# Mutational analysis of a minibinder against a GH25 lysozyme

A glutamate with aromatic neighbours marks the site examined here on a GH25 family lysozyme from Lachnospiraceae. Enzymes of this family cleave bacterial cell wall peptidoglycan.

Target sequence, possibly a single domain of the protein: MALNGIDISNHQKGLNLKDITCDFVICKATEGTTFVDKYCDGFMQQAVKLGKKVGVYHFASGKSSGKAEADFFLSHVQGYIGKAILVLDWEAGAVAKGPAYAKEFLDRVKEKTGIKPMLYSYNNCINAYDWSGVKNADYGLWNAGYYNGYTEMGYTPKAPLKGGLGAWGSCAMYQYTSSGKLTGWPGHLDLDVFYGDAAAWDKYAGGSAGAGTSIAKPAPAPIPAVNPTNQSMKNAQIHINNFTDAGIPEDGKNGPKTRKGLIMALQTACNMDYSSGLTVDGKIGEKTNAARDLHYVKRGEKQYLVTFVEIGLTALGYYSGAVEAPGIFGGGLETAVDKFQNDTGLNNDKVAGRNVMDMILRKMGCI

Starting minibinder, 73 residues: MFTDEEVLEALRKNAIAAELLFAAVQEEPGGREFLDAFLRKQLDDDDDQDYRYKEPHQLVDIYYNRMAERRAR

Here is the predicted structure of the unmutated complex.
């Protein structure tokens, strides 16, 4: 279960939430120790009246202590405590202060309200800094990281994560674009997915998960770690070198060259099956994504896109059968796709379409 | 000789430096308008996004994805 929503600030002056389809909205409340977003309360009142889930965020300046900024935030959001998810937005100037600054803020909010706030930050910082202190204190993650640089038409709740989640095994919320287009607003919007239902949202907003009494936990759907065997990865690397000119090490390690080689296999397959005209450079761009997203393979087909799916599922340890060029979608591959869809929470139709191919790339760390 | 892993780590660190640079420019008077015009020019922007009020990390993600797409053609 997932909820779709937006995050907004004074930059969305004039937005009417009655015109926007969303399950939740997260509004900027404050920044530093001096800025109050004067549109926050108006947006919050609209959202509550419409029965939407709500959150409020503080944009950390880093110019005062984490406790001082937390106290300022709390002084301006008192009426929302227990109703709204409380968020620290840690980016920009706050980066210089490191994760300890974020923890100071988050701890202060928890101390004053009894409610664990959520950290918002972006993928590069999540992976570059040691967030173990924040994660071990059980603060949730709202991760930002964009899988493409173009306008996003409507919500994409299955948007692939950009990369790893640092110290976290999963995130509660994902901002997958700042370039979203929704009916009802002429500009671009930040679009988010919350990996839970309304009850899970209310747990984050109301504080404690009860001692084993809640059916719905406020947890993102974890992306299962897939650790292919050394031999299954080595076999996939051999097939990449047979199918492409990648010339990657056949060492059983999922390194950057192996990831590049797998993308080259996709590009090669699209070119051979569909004359897609892709540069076979192992770089995921909009043209590669568009070519992939147009096509699918299923039981009984013989084509080069099947070769790509066989290689990917071999690397991930799901497929141990023959890999041909062009590939043959037989019963062994169908069983592998079925298991992969089940294990990763995809629609189990046994068809290797864009969602299966996206998940293969994501599980390999290509996207 | 650098490994692929070392090169990718250095690029990730450079993206953080780019974010800090964009933040510093945005703090200057007229900086947001400057970055908007700069990015429209650098991206040859057929997508007509408004970059003035995007945060630095959003700009870097957009820029890096668009530049990766250009190299792929």
């Amino acid at each position: 279960m997932a909820l779709n929503g937006i995050d907004i600030s004074n930059h969305q002056k004039g937005l009417n939430l009655k015109d926007i389809t969303c399950d939740f909205v997260i509004c900027k409340a404050t920044e530093g120790t001096t800025f109050v977003d004067k549109y926050c309360d108006g947006f919050m009142q609209q959202a509550v009246k419409l029965g939407k889930k709500v959150g409020v965020y503080h944009f950390a300046s880093g110019k005062s202590s984490g406790k001082a900024e937390a106290d300022f935030f709390l002084s301006h959001v008192q009426g929302y405590i227990g109703k709204a998810i409380l968020v620290l937005d840690w980016e920009a100037g706050a980066v210089a202060k490191g994760p300890a600054y974020a923890k100071e803020f988050l701890d202060r909010v928890k101390e004053k309200t009894g409610i664990k706030p959520m950290l918002y930050s972006y993928n590069n910082c999540i992976n570059a800094y040691d967030w173990s202190g924040v994660k071990n204190a059980d603060y949730g993650l709202w991760n930002a990281g964009y899988y493409n640089g173009y306008t996003e038409m409507g919500y994409t709740p299955k948007a692939p994560l950009k990369g790893g989640l640092g110290a976290w095994g999963s995130c509660a919320m994902y901002q997958y674009t700042s370039s979203g287009k929704l009916t009802g607003w002429p500009g671009h919007l930040d679009l988010d997915v919350f990996y839970g239902d309304a009850a899970a949202w209310d747990k984050y907003a109301g504080g404690s998960a009860g001692a084993g009494t809640s059916i719905a936990k406020p947890a993102p759907a974890p992306i299962p770690a897939v650790n292919p065997t050394n031999q299954s990865m080595k076999n996939a690397q051999i097939h990449i070198n047979n199918f492409t000119d990648a010339g990657i090490p056949e060492d059983g390690k999922n390194g950057p060259k192996t990831r590049k080689g797998l993308i080259m296999a996709l590009q090669t397959a699209c070119n051979m099956d569909y004359s897609s005209g892709l540069t076979v450079d192992g770089k995921i761009g909009e043209k590669t994504n568009a070519a992939r997203d147009l096509h699918y393979v299923k039981r009984g087909e013989k084509q080069y896109l099947v070769t790509f799916v066989e290689i990917g599922l071999t690397a991930l340890g799901y497929y141990s059968g023959a890999v041909e060029a062009p590939g043959i979608f037989g019963g062994g591959l169908e069983t592998a796709v079925d298991k992969f869809q089940n294990d990763t929470g995809l629609n189990n139709d046994k068809v290797a379409g864009r969602n299966v191919m996206d998940m293969i790339l994501r599980k390999m760390g290509c996207i | 000789m650098f490994t692929d892993e070392e090169v990718l780590e250095a690029l990730r660190k450079n993206a953080i430096a780019a974010e800090l640079l964009f933040a510093a420019v945005q703090e200057e008077p007229g900086g947001r308008e400057f970055l908007d015009a700069f990015l429209r020019k650098q991206l040859d922007d057929d997508d007509d996004q408004d970059y003035r009020y995007k945060e630095p990390h959003q700009l870097v993600d957009i820029y890096y994805n668009r530049m990766a797409e250009r190299r792929a053609r």

All structures and binding effects below, however plausible, were computed rather than measured. The starting binder met the target through helix 2, helix 4 and the loop preceding helix 4. A script chose the binder mutations, and each variant was built from and compared with the current lead, the best design up to that point.

## Helix 2, the start of helix 4 and the adjoining loop

R12E+E19F+Y53F was predicted to be unfavorable for binding and was not kept. In the starting design, binder Glu19 hydrogen-bonded to target Tyr122 and Asn124, binder Tyr53 rested against target His11, and binder Arg12 had no lasting contact. A phenylalanine side chain cannot replace those hydrogen bonds, but the variant could not be placed reliably, and no single mutation could be blamed.

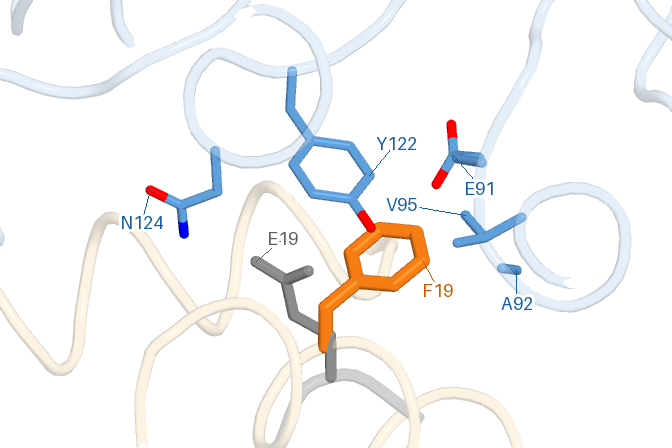
E19F overlaid on the earlier pose, with the old side chain gray, the new one orange, and target residues including Tyr122 and Asn124 blue. Throughout, dashed lines are the polar contacts of just the one model drawn; a bond that most other predictions lack is treated as absent in the text.

The H57I variant was expected to bind far less tightly than the current lead. Binder His57 had lain against target Glu91 and Tyr122 and hydrogen-bonded to target Tyr120. No dependable pose emerged with isoleucine, which suggested that a branched hydrocarbon was a poor substitute for the flat, polar ring.

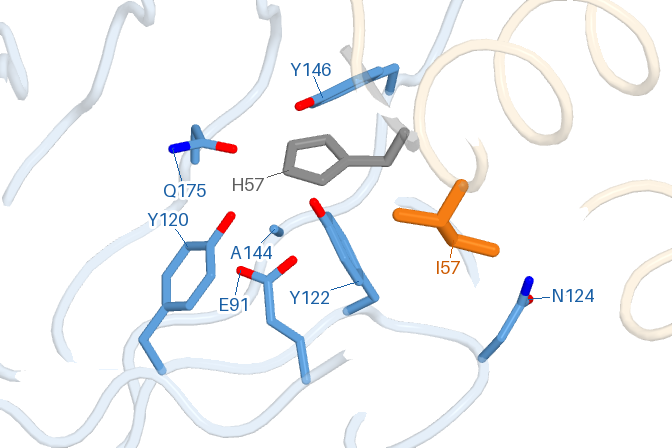
H57I among target residues including Glu91, Tyr120 and Tyr122.

Following E55R+D61E, the modelled complex was far more stable, and this variant became the current lead. Binder Glu55 had sat near the like charge of target Glu91. Arginine instead formed salt bridges with target Asp7, Asp89 and Glu91, hydrogen-bonded to target Tyr57 and leaned on target Tyr120. Binder Glu61 preserved the aspartate's links to target Tyr146 and Lys162 and also reached Gly145. The pose shifted, bringing binder Leu20 against target Ala92. Replacing repulsion with attraction in an acidic pocket was the likeliest explanation, although neither mutation was tested alone.

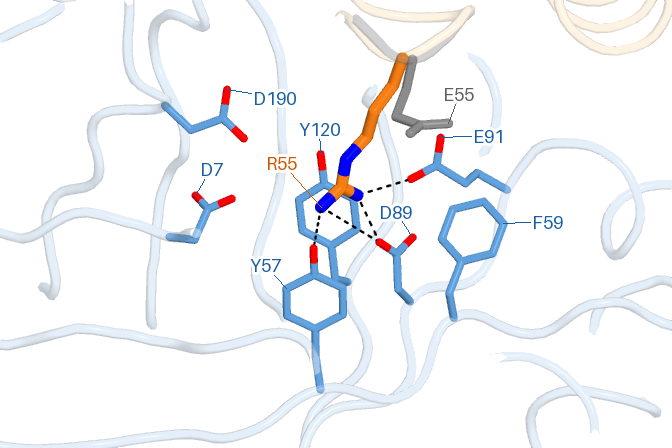
E55R with target Asp7, Tyr57, Asp89, Glu91 and Tyr120.

Relative to the new lead, Q26R+D48P+Y53G was computed to disfavor complex formation strongly. Binder Gln26 had made no persistent contact, and binder Asp48 only grazed target His188, whereas binder Tyr53 had contacted target His11. Losing that ring or changing the loop's flexibility could have been responsible, but no reliable pose was available to distinguish them.

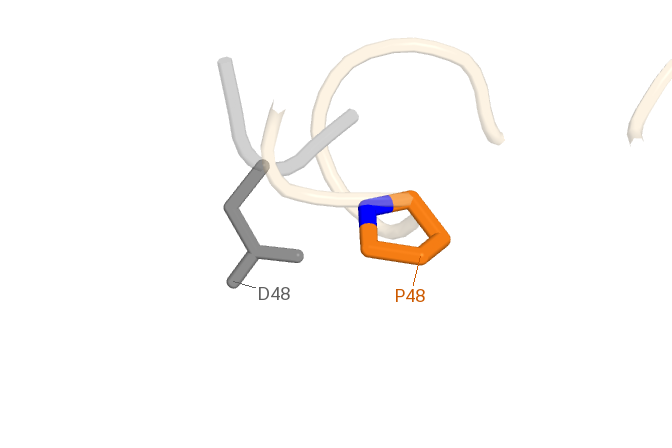
D48P overlaid on the earlier pose, with no target residue near enough to draw.

## Helix 4 and the target's tyrosines

The predicted outcome for E19M+H57Y+I62L, compared with the current lead, was a large loss. Binder Met19 touched target Tyr122 and Cys125 but lacked the glutamate's hydrogen bonds, while binder Leu62 contacted target Gly149 as isoleucine had. The binder's new Tyr57 kept the histidine's hydrogen bond to target Tyr120 and added others to Tyr146 and Gln175. Elsewhere, binder Leu20 left target Val95, and binder Asp47 lost contacts with target Tyr150 and the Thr151 backbone. The larger ring may have disturbed the wider fit, though its effect was not isolated.

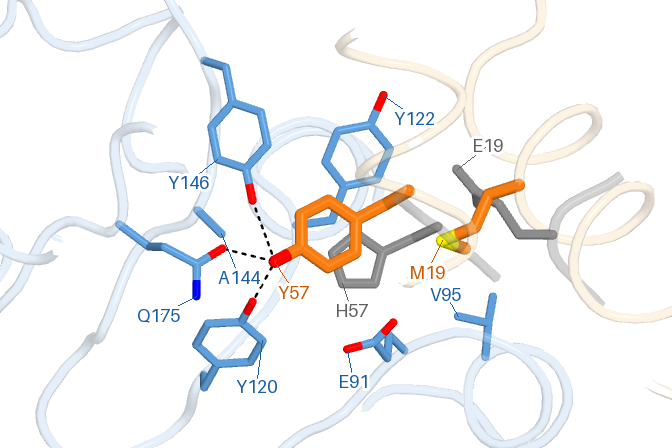
H57Y and E19M with target Tyr120, Tyr122, Tyr146 and Gln175.

I62F+Y64F+R66K was predicted to be highly unfavorable for binding. Binder Ile62 and Arg66 had covered target Gly149, the arginine also hydrogen-bonding to target Tyr150, and binder Tyr64 had just brushed target Lys162. Phenylalanine may have been too bulky so near the target backbone, but the variant gave no trustworthy pose in which to check this.

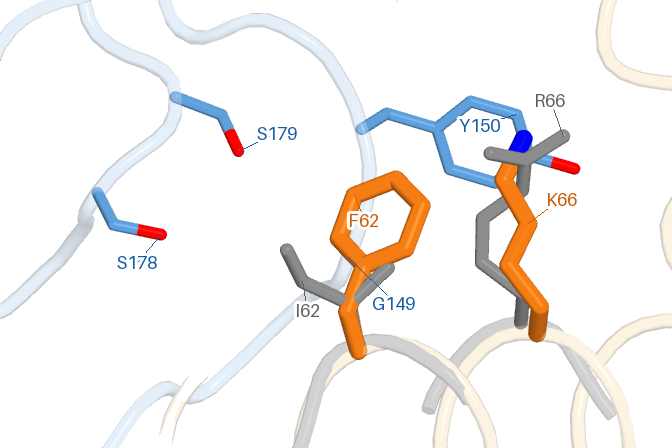
R66K and I62F overlaid on the earlier pose, near target Gly149 and Tyr150.

The K54Y+Q58R+Y64K variant was expected to bind much more weakly than the current lead. Binder Lys54 had hydrogen-bonded to the backbone of target Ser178, and binder Gln58 to target Tyr146 and Asp190; binder Tyr64 was peripheral. The new complex was not modelled with confidence. Arginine might have suited the nearby aspartate in charge yet been too long for the glutamine's place.

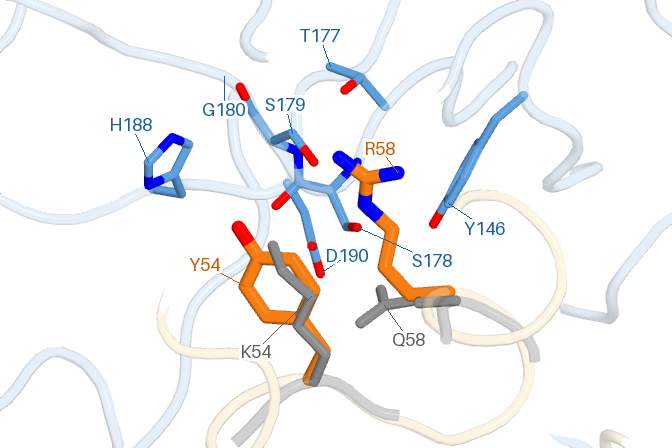
Q58R and K54Y overlaid on the earlier pose, near target Tyr146, Ser178 and Asp190.

## The binder loop and the length of helix 4

With Y53G alone, the modelled complex was far less stable. Glycine gave up the tyrosine's contact with target His11, and the binder shifted. Binder Glu19 lost its hydrogen bond to target Asn124 and approached target Glu91, while binder Leu20 left target Ala92. The tyrosine probably helped to seat the binder, through its packing or by keeping the loop less flexible than glycine did.

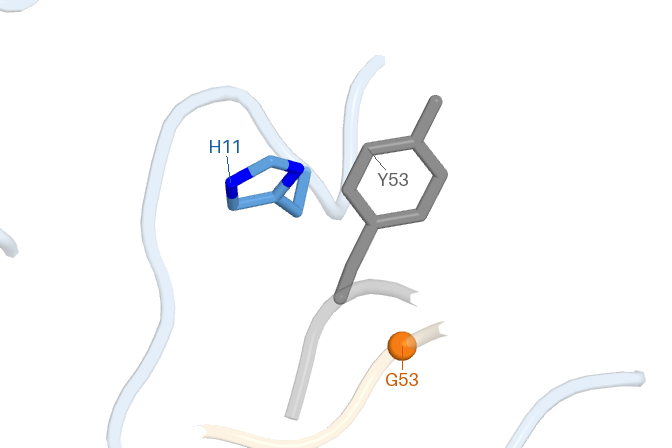
Y53G beside target His11.

Against the current lead, R55E+E61K+R73E was computed to disfavor association severely, and its placement was uncertain. The mutations returned an acid to the position facing target Asp7, Asp89 and Glu91, put lysine where glutamate had paired with target Lys162, and removed the arginine bonded to target Tyr150. Repulsion at the first two sites was a reasonable inference, although their shares were unknown.

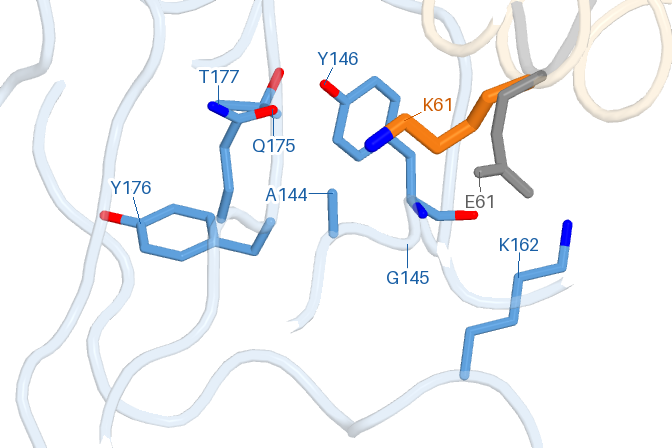
E61K overlaid on the earlier pose, near target Gly145, Tyr146 and Lys162.

For L20P+N65L+R66K, the predicted outcome was a wash, and the current lead was retained. In a shifted pose, binder Pro20 lacked the leucine's contacts with target Ala92 and Val95. Binder Leu65 traded the asparagine's hydrogen bonds to the target backbone for packing along Tyr146 to Gly149, and binder Lys66 stayed against target Gly149 and Tyr150 without the arginine's hydrogen bond. Either the lost interactions mattered little or new ones offset them.

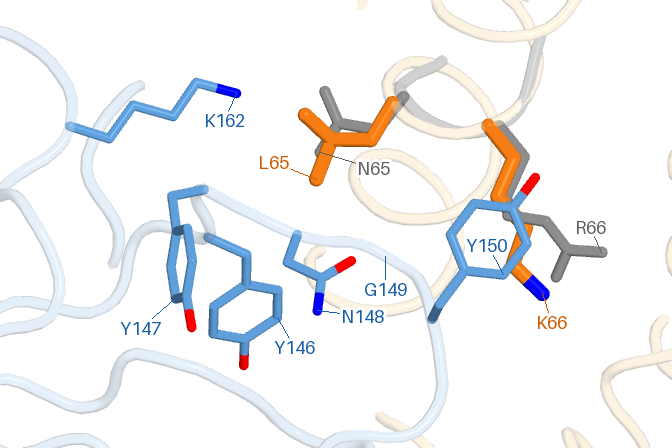
N65L and R66K along target Tyr146 to Tyr150, with the old binder overlaid on the new pose.

E61A was predicted to be unfavorable for binding. Alanine still touched target Tyr146 but lost the hydrogen bond to its backbone, the contact with target Gly145 and the salt bridge to target Lys162. Binder Arg66 and Arg73 also lost hydrogen bonds to target Tyr150. This single mutation supported a role for a carboxylate within reach of the target lysine.

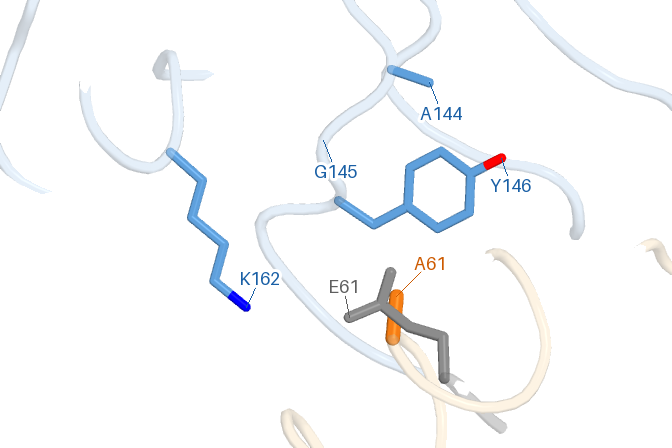
E61A with target Gly145, Tyr146 and Lys162.

The Q49H+R55V variant was expected to bind far less tightly than the current lead, and it had no well-defined pose. Binder Gln49 had hydrogen-bonded to target Ser179 and the Gly149 backbone while resting on His188. Valine, short and uncharged, could not reproduce the salt bridges of binder Arg55. That was the probable cause, though the histidine may have contributed.

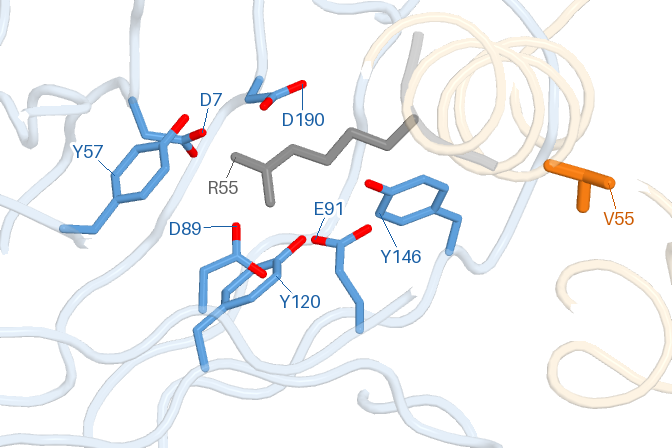
R55V overlaid on the earlier pose, near target Asp7, Asp89 and Glu91.

## The periphery and the polar centre of the interface

Following L21F+Q26R+D44G, the modelled complex was more stable, and all three mutations were carried into the current lead. None of these positions made sustained contact with the target before or after. Binder Gln58 gained a hydrogen bond to target Gln175, and binder Arg73 lost one to target Tyr150. Binder Glu19 switched from target Asn124 to the Ala92 backbone, close to the like charge of Glu91. These mixed changes did not explain the gain; an effect on the binder's own conformation was possible.

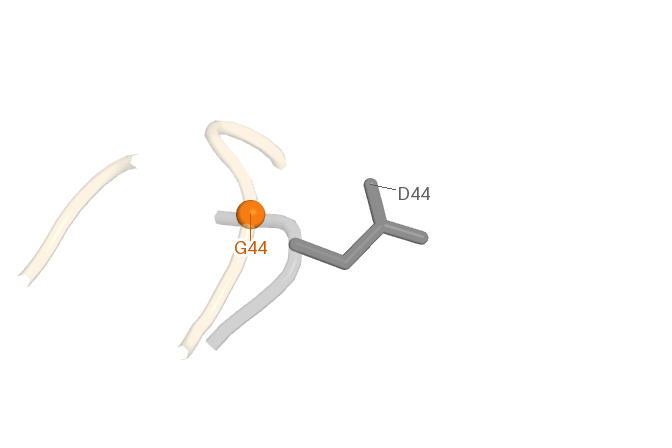
D44G, with no target residue near enough to draw.

Relative to that lead, A15S+R55I+E69D was computed to disfavor complex formation strongly. Binder Ala15 had contacted target Asn124, and binder Glu69 target Tyr150. No reliable pose was obtained, but isoleucine, like valine, offered no charge to the acidic pocket that binder Arg55 had filled. Each replacement of this arginine had fared very poorly, albeit always alongside other mutations.

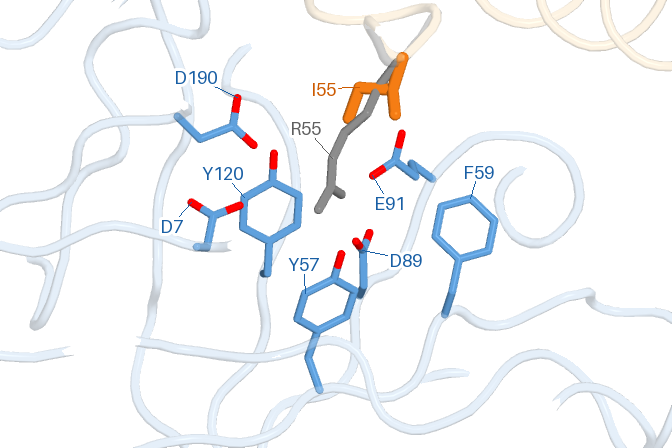
R55I overlaid on the earlier pose, near target Asp7, Asp89, Glu91 and Tyr120.

The predicted result of E19M+Q49Y was a loss against the current lead. Binder Met19 exchanged hydrogen bonds for nonpolar contact with target Ala92, Val95 and Tyr122. Binder Tyr49 hydrogen-bonded to target Thr151 instead of Gly149 and Ser179. Although binder Asp48 gained a salt bridge to target Lys181, binder Arg55 came away from target Tyr120 and binder Gln58 lost its bond to target Gln175. Gains at the rim may have come at the expense of the centre.

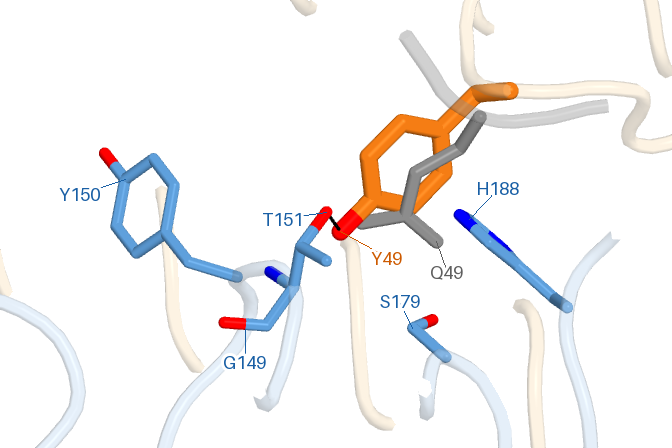
Q49Y with target Gly149, Thr151, Ser179 and His188.

D47N+Q58R was predicted to be very unfavorable for binding, and the binder's position was left unresolved. Binder Asp47 had hydrogen-bonded to target Thr151, which asparagine could in principle also do. Binder Gln58 had bonded to target Tyr146, Gln175 and Asp190, its amide able both to donate and to accept. A second large loss involving Q58R cast suspicion on the arginine without isolating it.

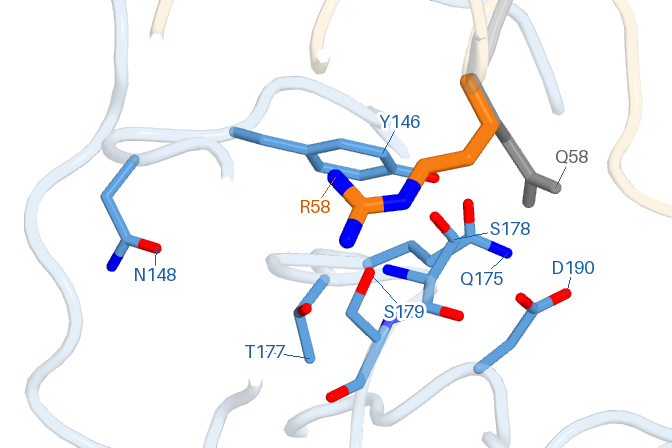
Q58R overlaid on the earlier pose, near target Tyr146, Gln175 and Asp190.

The D48P variant was expected to bind more tightly than the current lead and replaced it. Proline, like the aspartate, only skimmed target His188, and binder Glu61 lost its contact with target Gly145, so the contacts did not account for the gain. Proline may have stiffened the loop in a suitable conformation. In hindsight, Y53G was the likely source of the loss with Q26R+D48P+Y53G.

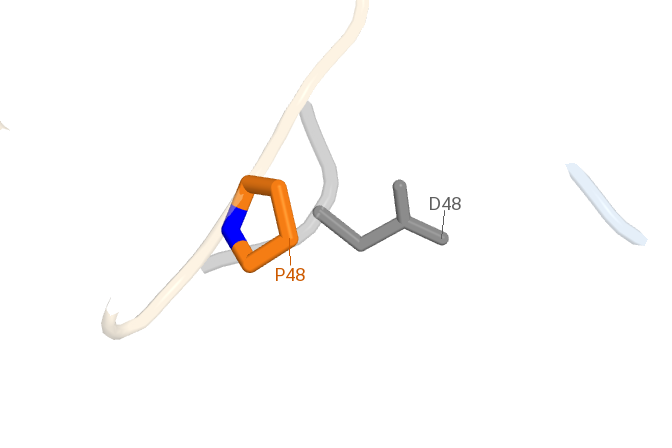
D48P with the old binder overlaid on the new pose and no target residue near enough to draw.

## The interface as a whole

The best design carried L21F+Q26R+D44G+D48P+E55R+D61E. It was predicted to bind far better than the starting design, and its interface was modelled with confidence.

Final sequence: MFTDEEVLEALRKNAIAAELFFAAVREEPGGREFLDAFLRKQLGDDDPQDYRYKRPHQLVEIYYNRMAERRAR

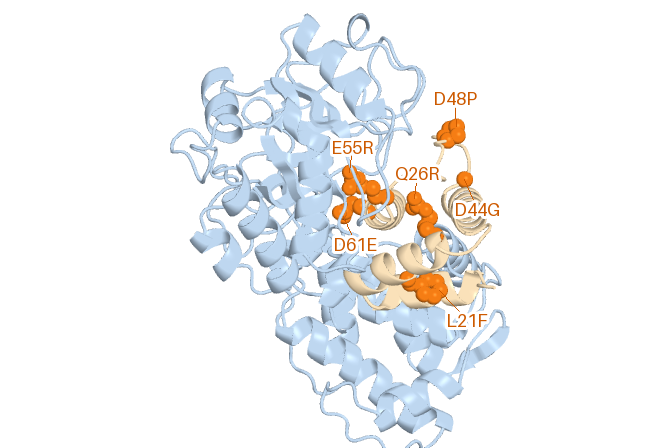
The final complex, with the target pale blue, the binder pale orange and side chains that differ from the start as orange spheres.

Above all, the predictions favored arginine at binder position 55, reaching the acidic pocket of target Asp7, Asp89 and Glu91. On helix 4, they favored a compact polar ring, His57, against target Tyr120 and Tyr122; an amide, Gln58, among target Tyr146, Gln175 and Asp190; and an acid at position 61 facing target Lys162. In the binder loop, they favored Tyr53 against target His11 and proline at position 48. Hydrogen-bonding side chains at binder positions 19 and 49, glutamate and glutamine respectively, were supported only by combined mutations, while positions 20, 65 and 66 tolerated a joint change.

The predictions argued directly against glycine at binder position 53, isoleucine at 57 and alanine at 61. Less directly, they argued against acidic or aliphatic residues at 55, arginine at 58 and lysine at 61. They favored matched charge and well-fitted polar groups over larger side chains that merely added contacts.